# Substitutions in a minibinder against a Veillonella DUF951 protein

The target is a DUF951 domain-containing protein from Veillonella.

Target sequence: MAFVRYYVGDVVKMKKSHPCGSAEWEVKRIGTDFTIVCRGCGHQVMLSRSKFEKAVKKIVIRSAEAEAAEAAKKEAASQAKVAAQADVSVSSPANTAGGDTVD

Starting binder sequence: SEAERDARDVAAMIVRVKAALRRQGLTDKYRDLIDALDRVSARQTIDTLERGIEEASRFIRLAKRENNPEIYELVDMLYMLMVVRLSEVEEAAQ

This is the structural model for those sequences.
Amino acid sequence: MAFVRYYVGDVVKMKKSHPCGSAEWEVKRIGTDFTIVCRGCGHQVMLSRSKFEKAVKKIVIRSAEAEAAEAAKKEAASQAKVAAQADVSVSSPANTAGGDTVD
Amino acid sequence: SEAERDARDVAAMIVRVKAALRRQGLTDKYRDLIDALDRVSARQTIDTLERGIEEASRFIRLAKRENNPEIYELVDMLYMLMVVRLSEVEEAAQ
């Protein structure tokens, strides 16, 4: 499984439904263990990170915290790309051929 | 190893569930659950784990938490541990 960062408030779908009929669990706390709550019946369980990751099929709702963190990451990557493109444009021979003064 | 620890956690929780059922005089009522869990204790295979999960699910759906809160919590945790363990056994079989 690829590395996935989880945030409090994320809702995951488990590989198997809880007997109440829901497979969706909300992450309530992340520490040494994950505290998760079944969205169907409200039952709370604590699992180690490794057990939690093995039980999870996918994230189905991202928390506001996760959304903000991912947006900030995209913004930083976009700014790094723009800065790299600006460096290439400055070093473009066409711009330095403002050495038109040479010709 | 992590798989060895997960296997031991399942076995330990089965002991706790069976002890709690016995203390409350419920072994006859939940014989199908106990029989499935005994098979998991003997060997943790896809087949035994799937049957144990099925019987634990039946307990959780049919038992009222208010009547047996300790056992309900133990069976619910055991359910989750067996689901994790089944995923490991299925991956090892690939």

Every structure and statement about binding here is a prediction from a modelled interface, not a measurement.

1. With p.Glu2Asp and p.Arg61Met in the binder, predicted affinity rises sharply over the start. In helix 1, the shorter Asp2 keeps the hydrogen bond to target Ser50 but gives up a salt bridge to target Lys54. In helix 3, Met61 lies against target Pro19, as arginine does. Binder Met77 also loses its packing with target Val45, so the contacts do not explain the gain. This candidate becomes the running best.

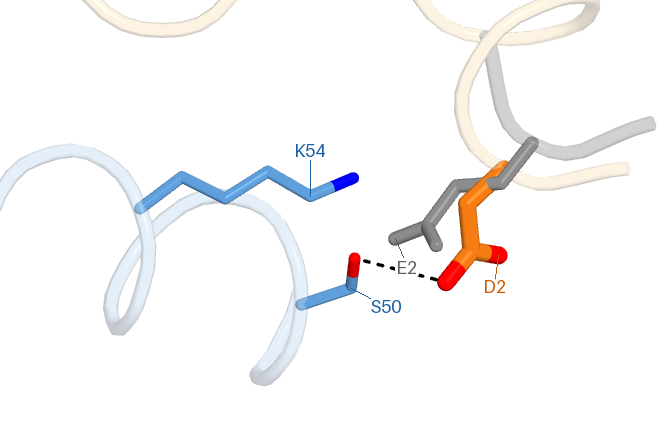
Binder p.Glu2Asp, with the old side chain in gray, the new one in orange, and target Ser50 and Lys54 in blue. Throughout, dashed lines are the polar contacts of just the one model drawn; a bond that most other predictions lack is treated as absent in the text.

2. The pair p.Asp2Arg and p.Asp9Pro is expected to reduce affinity greatly. No reliable bound arrangement emerges. In the running best, binder Asp2 hydrogen-bonds to target Ser50, and binder Asp9 forms a salt bridge with target Lys51. Removing two acids near target lysines may be costly, and proline may also distort helix 1. Neither substitution is kept.

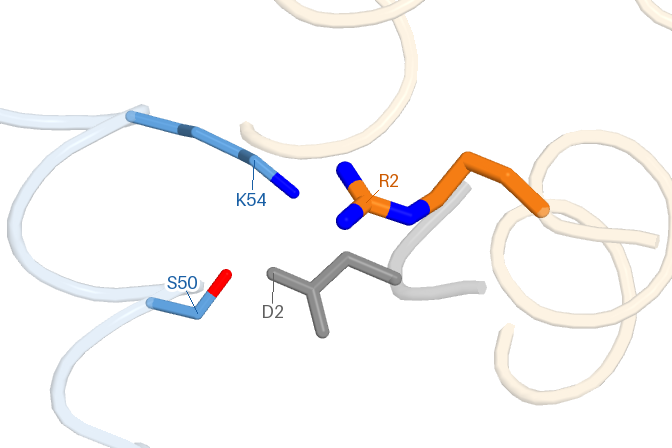
Binder p.Asp2Arg, overlaid on the earlier design's pose, with target Ser50 and Lys54.

3. Combining p.Ile60Thr with p.Met61Arg gives higher predicted affinity. Both helix 3 positions still rest against target Pro19, and the restored Arg61 adds a hydrogen bond to that proline's backbone, which a methionine side chain cannot supply. This bond may outweigh the lost packing between binder Asp76 and target His43, although the share due to Thr60 is unknown. Both substitutions enter the running best.

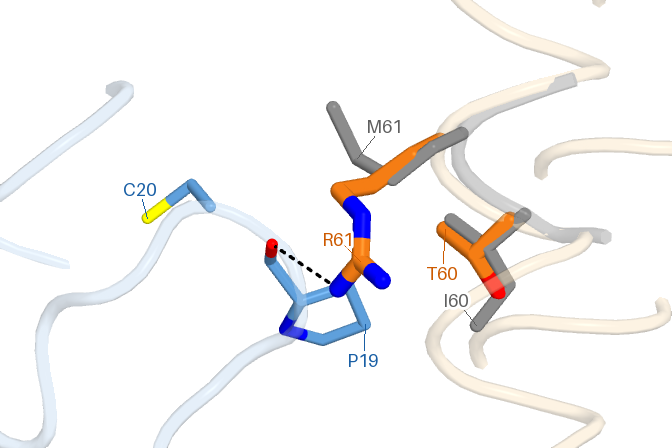
Binder p.Ile60Thr and p.Met61Arg beside target Pro19 and Cys20.

4. Under p.Asp9Lys and p.Asp76Leu, predicted affinity falls steeply. The binder cannot be placed with confidence, so only the old contacts offer clues. Lys9 puts a positive charge where an acid pairs with target Lys51, and Leu76, in helix 4, cannot reproduce the aspartate's hydrogen bonds to target His18 and His43. Either could be responsible, and the running best stands.

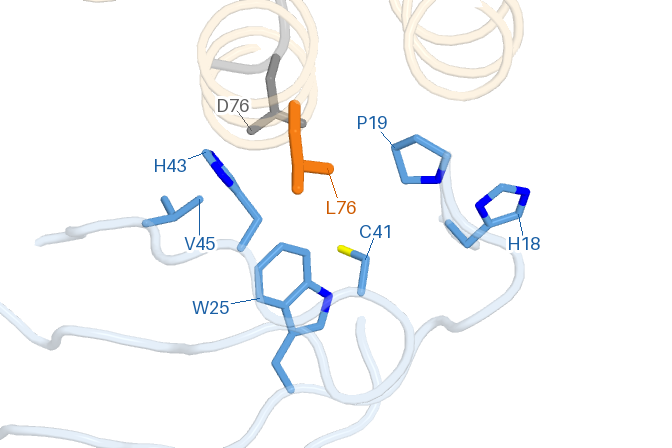
Binder p.Asp76Leu among target His18, Pro19, Trp25, Cys41, His43 and Val45.

5. When p.Asp76Leu comes with p.Ser87Ala, predicted affinity is much lower. Leu76 settles against target Pro19 and His43 but bonds to neither histidine. Ala87 touches target Lys15, whereas serine hydrogen-bonds to both that lysine and the backbone of target Lys54. Nonpolar contact appears to be a poor exchange for hydrogen bonding at one or both sites, and the candidate is set aside.

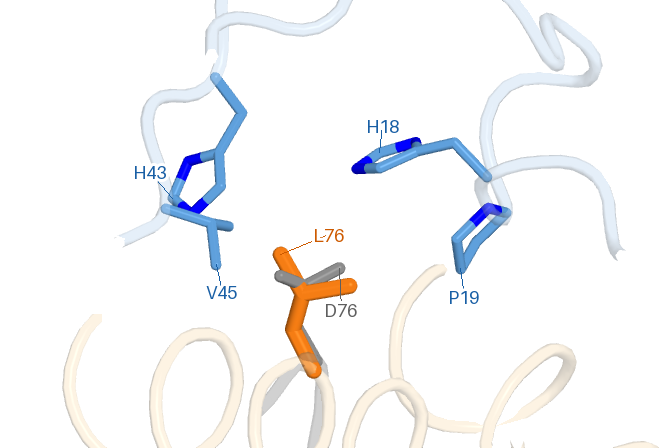
Binder p.Asp76Leu with target His18, Pro19, His43 and Val45.

6. Together, p.Tyr72Asp and p.Leu81Tyr are expected to hurt considerably. The ring of binder Tyr72 lies against target His43, which the small Asp72 only grazes. Tyr81 reaches target Leu47 as well as Lys51, and binder Asp76 and Met80 gain packing, but binder Arg61 loses packing with target Pro19 and binder Ser87 releases target Lys54. The missing ring or the added bulk may shift how helix 4 sits. Neither change carries forward.

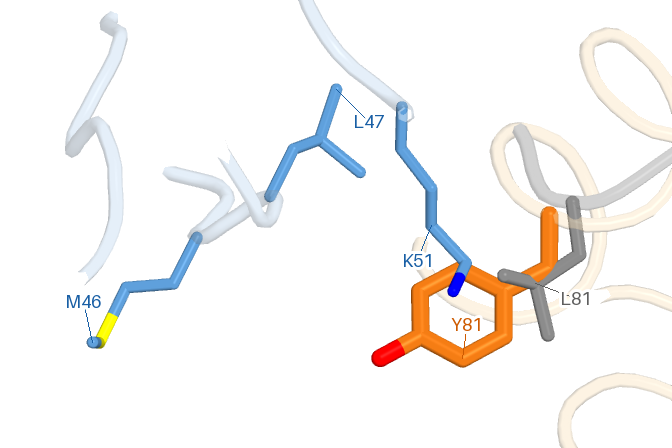
Binder p.Leu81Tyr near target Met46, Leu47 and Lys51.

7. For p.Met77Gln with p.Ser87Asp, predicted affinity is far lower, and the pair is dropped. The modelled complex is too uncertain to show new contacts. Binder Met77 only brushes target Val45 and Met46, while binder Ser87 bonds to target Lys15 and the Lys54 backbone. Loss of the serine hydroxyl is thus a plausible cause, though the more polar Gln77 may contribute.

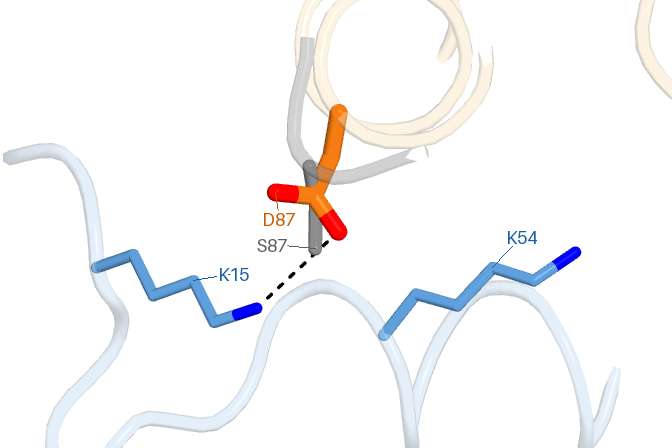
Binder p.Ser87Asp with target Lys15 and Lys54.

8. The neighbouring substitutions p.Tyr72Ile and p.Glu73Asp are expected to reduce affinity markedly. Ile72 has no lasting contact with the target, and position 73 stays at the fringe of target His43 with either acid. Binder Asp76 gains packing with both target histidines, while binder Arg61 and Ser87 lose some of theirs. A branched aliphatic group seems unable to replace the tyrosine ring against His43. The running best is unchanged.

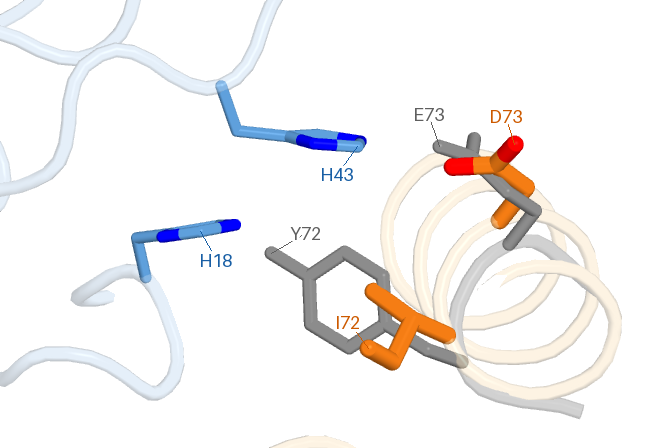
Binder p.Tyr72Ile and p.Glu73Asp beside target His18 and His43.

9. With p.Glu73Gln and p.Ser87Asp, predicted affinity falls a long way. Gln73 loses a marginal contact with target His43. Asp87 forms a salt bridge with target Lys15 but gives up the serine's packing and backbone bond at target Lys54, and binder Asp2 lets go of target Ser50. Charge pairing may not compensate for a hydroxyl that can both donate and accept hydrogen bonds. The candidate is not retained.

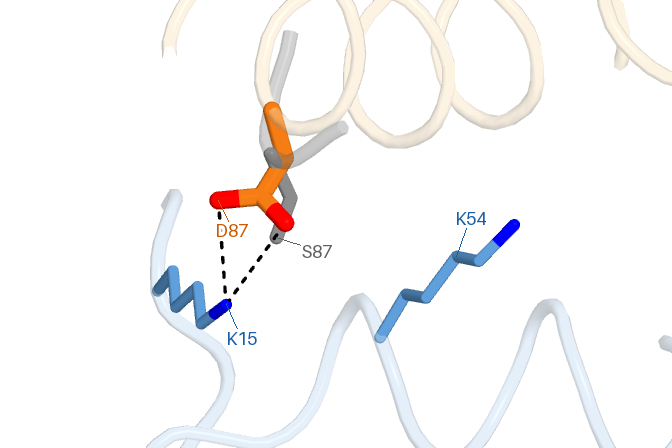
Target Lys15 and Lys54 around binder p.Ser87Asp.

10. The combination of p.Tyr79Trp and p.Glu88Asp is expected to enhance affinity. Binder Tyr79 touches target Pro19 and bonds to the backbone of target Ser17. Tryptophan trades that bond for broad contact along the target loop from Lys16 to Pro19. Asp88 preserves the packing and salt bridge with target Lys54, and binder Asp76 regains packing with target His43. The larger ring may suit this loop, but its effect is not isolated. Both substitutions join the running best.

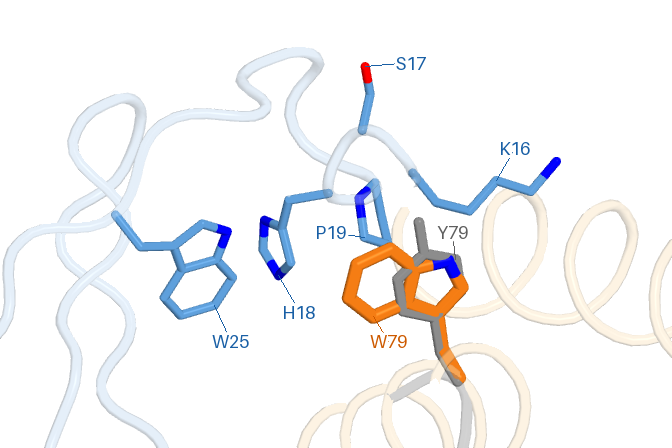
Binder p.Tyr79Trp with target Lys16, Ser17, His18, Pro19 and Trp25.

11. After p.Arg58Lys and p.Asp76Gln, predicted affinity is about the same. Position 58 makes no stable target contact with either residue. Gln76 keeps the hydrogen bond to target His43 and replaces the one to target His18 with packing, while binder Met77 gains contact with target Val45. A negative charge therefore seems unnecessary at position 76. The running best stays in place.

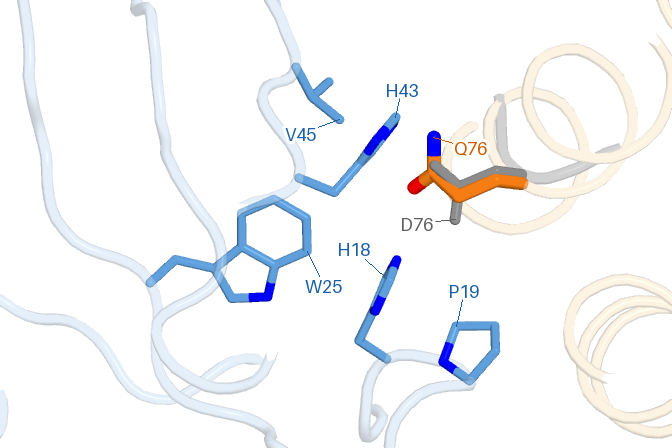
Binder p.Asp76Gln among target His18, Pro19, Trp25, His43 and Val45.

12. Introducing p.Tyr72Ser and p.Val84Glu is expected to hurt severely. No dependable binding geometry is obtained. Serine removes the ring that meets target His43, and glutamate replaces a valine lying against target Lys51 and Lys54. Lysines offer hydrocarbon stems as well as charged tips, so a compact nonpolar residue may fit here better than an acid. The two effects cannot be separated, and both substitutions are discarded.

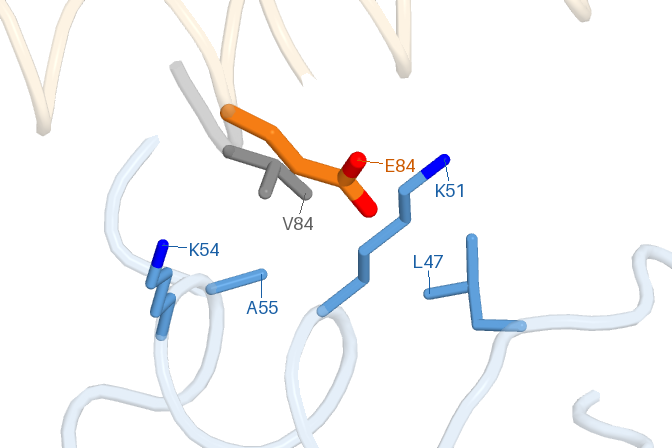
Binder p.Val84Glu near target Leu47, Lys51, Lys54 and Ala55.

13. The candidate carrying p.Asp2Leu and p.Trp79Val shows little change in predicted affinity. Leu2 loses the hydrogen bond to target Ser50, Val79 retains only Pro19 of the target loop, and binder Asp76 loses packing with target His43. The contacts do not explain this tolerance, which cautions against treating either Asp2 or Trp79 as essential. Both nevertheless remain in the running best.

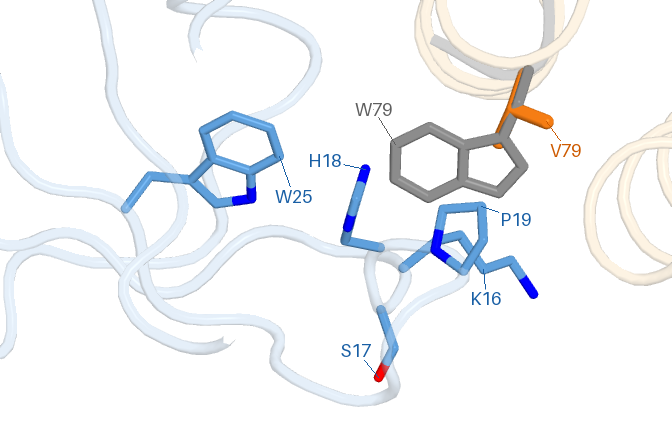
Binder p.Trp79Val with target Lys16, Ser17, His18, Pro19 and Trp25.

14. Pairing p.Arg5Met with p.Asp76Ser leaves predicted affinity roughly level. Position 5 only skims target Lys51 before and after. Ser76 gives up the bond to target His18 and the packing with target His43, yet still hydrogen-bonds to His43. Aspartate, glutamine and serine share this bond and leucine lacks it, which suggests that it is the position's main contribution. The running best is not replaced.

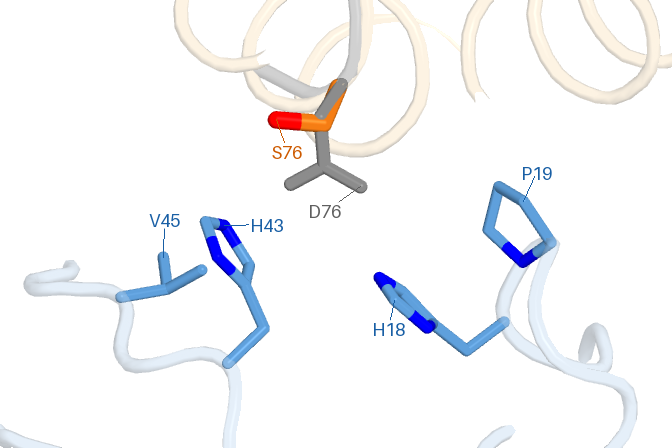
Binder p.Asp76Ser beside target His18, Pro19, His43 and Val45.

15. With p.Asp6Ser and p.Trp79Tyr, predicted affinity is much lower. Ser6 loses the aspartate's salt bridges to target Lys51 and Lys54, although binder Asp2 picks up one with Lys54. Tyr79 returns to its narrower contact with target Pro19 and the Ser17 backbone. Because tyrosine serves in earlier running bests and valine is tolerated in candidate 13, the missing acid is the likelier main cause. Neither substitution is adopted.

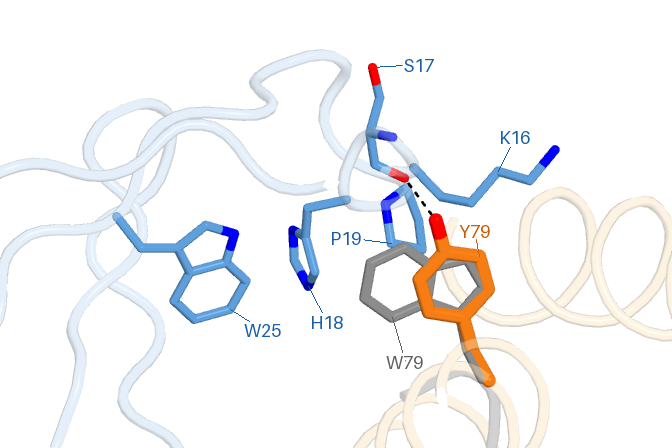
Binder p.Trp79Tyr with target Lys16, Ser17, His18, Pro19 and Trp25.

16. In helix 3, p.Thr60Arg and p.Arg61Glu are expected to reduce affinity substantially. Arg60 stays against target Pro19 and adds a hydrogen bond to target His18, but Glu61 loses the backbone bond and hardly reaches Pro19. Methionine and arginine at position 61 can both lie against this proline, so losing that contact may matter, as may crowding from Arg60. The running best holds.

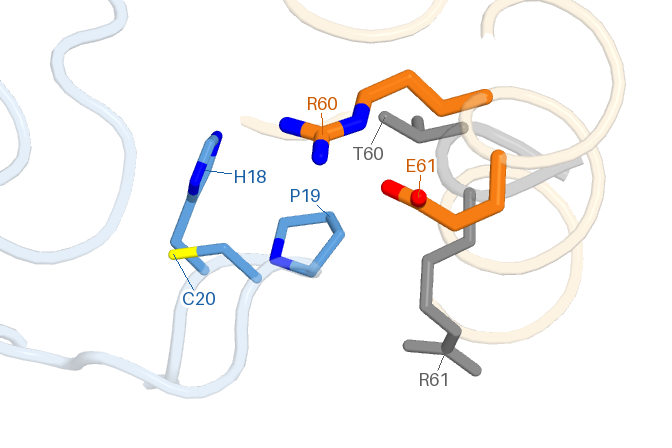
Binder p.Thr60Arg and p.Arg61Glu near target His18, Pro19 and Cys20.

17. The substitutions p.Leu81Met and p.Leu86Asp are expected neither to help nor to hurt appreciably. Met81 loses the leucine's contact with target Lys51, and position 86 remains at the edge of target Lys16. A new salt bridge from binder Glu50 to that same Lys16 may offset the loss, or the leucine contact may count for little. The pair is not carried forward.

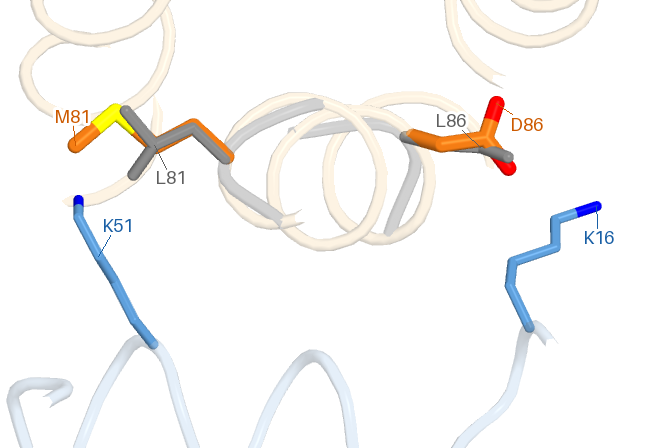
Binder p.Leu81Met and p.Leu86Asp with target Lys16 and Lys51.

18. On introducing p.Tyr72Asn and p.Glu73Gln, predicted affinity falls. Neither amide keeps a steady hold on the target, so target His43 loses both the tyrosine ring and its slight contact with the glutamate. Added packing between binder Met80 and target Val45 apparently does not compensate, and the running best is kept.

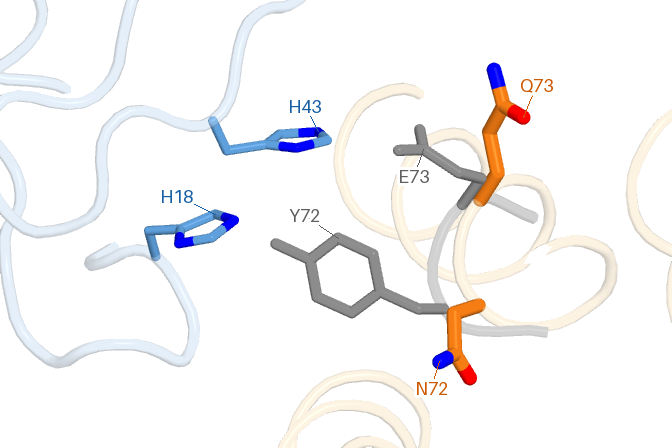
Binder p.Tyr72Asn and p.Glu73Gln beside target His18 and His43.

The best design overall is candidate 10, whose modelled interface is confident and whose predicted affinity is far higher than that of the start. It carries p.Glu2Asp, p.Ile60Thr, p.Tyr79Trp and p.Glu88Asp, with position 61 back at its original arginine.

Final binder sequence: SDAERDARDVAAMIVRVKAALRRQGLTDKYRDLIDALDRVSARQTIDTLERGIEEASRFTRLAKRENNPEIYELVDMLWMLMVVRLSDVEEAAQ

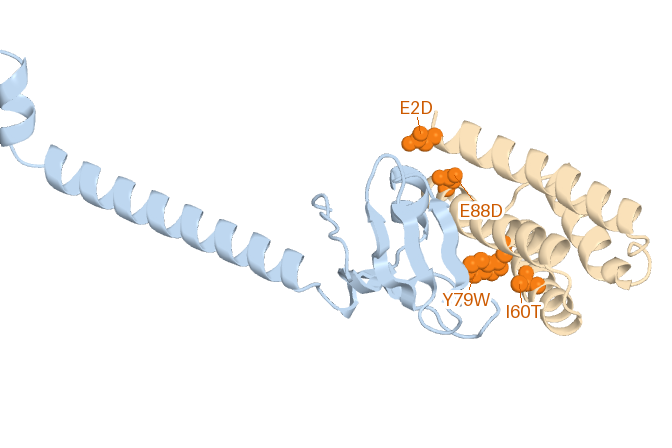
The whole final complex, with the target in pale blue, the binder in pale orange and the side chains that differ from the start as orange spheres.

The predictions favor a binder that matches each part of this target, although paired substitutions leave every single-position preference an inference. Facing target Lys51 and Lys54, they favor acids at binder positions 6, 9 and 88, a compact nonpolar residue at 84, and serine at 87 to link target Lys15 with the Lys54 backbone. Binder Met80, which is never varied, provides hydrophobic cover for target Trp25 and Leu47.

At target His43, the predictions favor a tyrosine ring at binder position 72 and a hydrogen-bonding side chain, charged or neutral, at 76. Around target Pro19 they favor close packing from binder Thr60, Arg61 and Trp79, with some latitude at 79. The changes to avoid are removing the acids at 6 or 9, placing proline within helix 1, replacing Tyr72 or Ser87, putting leucine at 76 or glutamate at 84, and combining Arg60 with Glu61.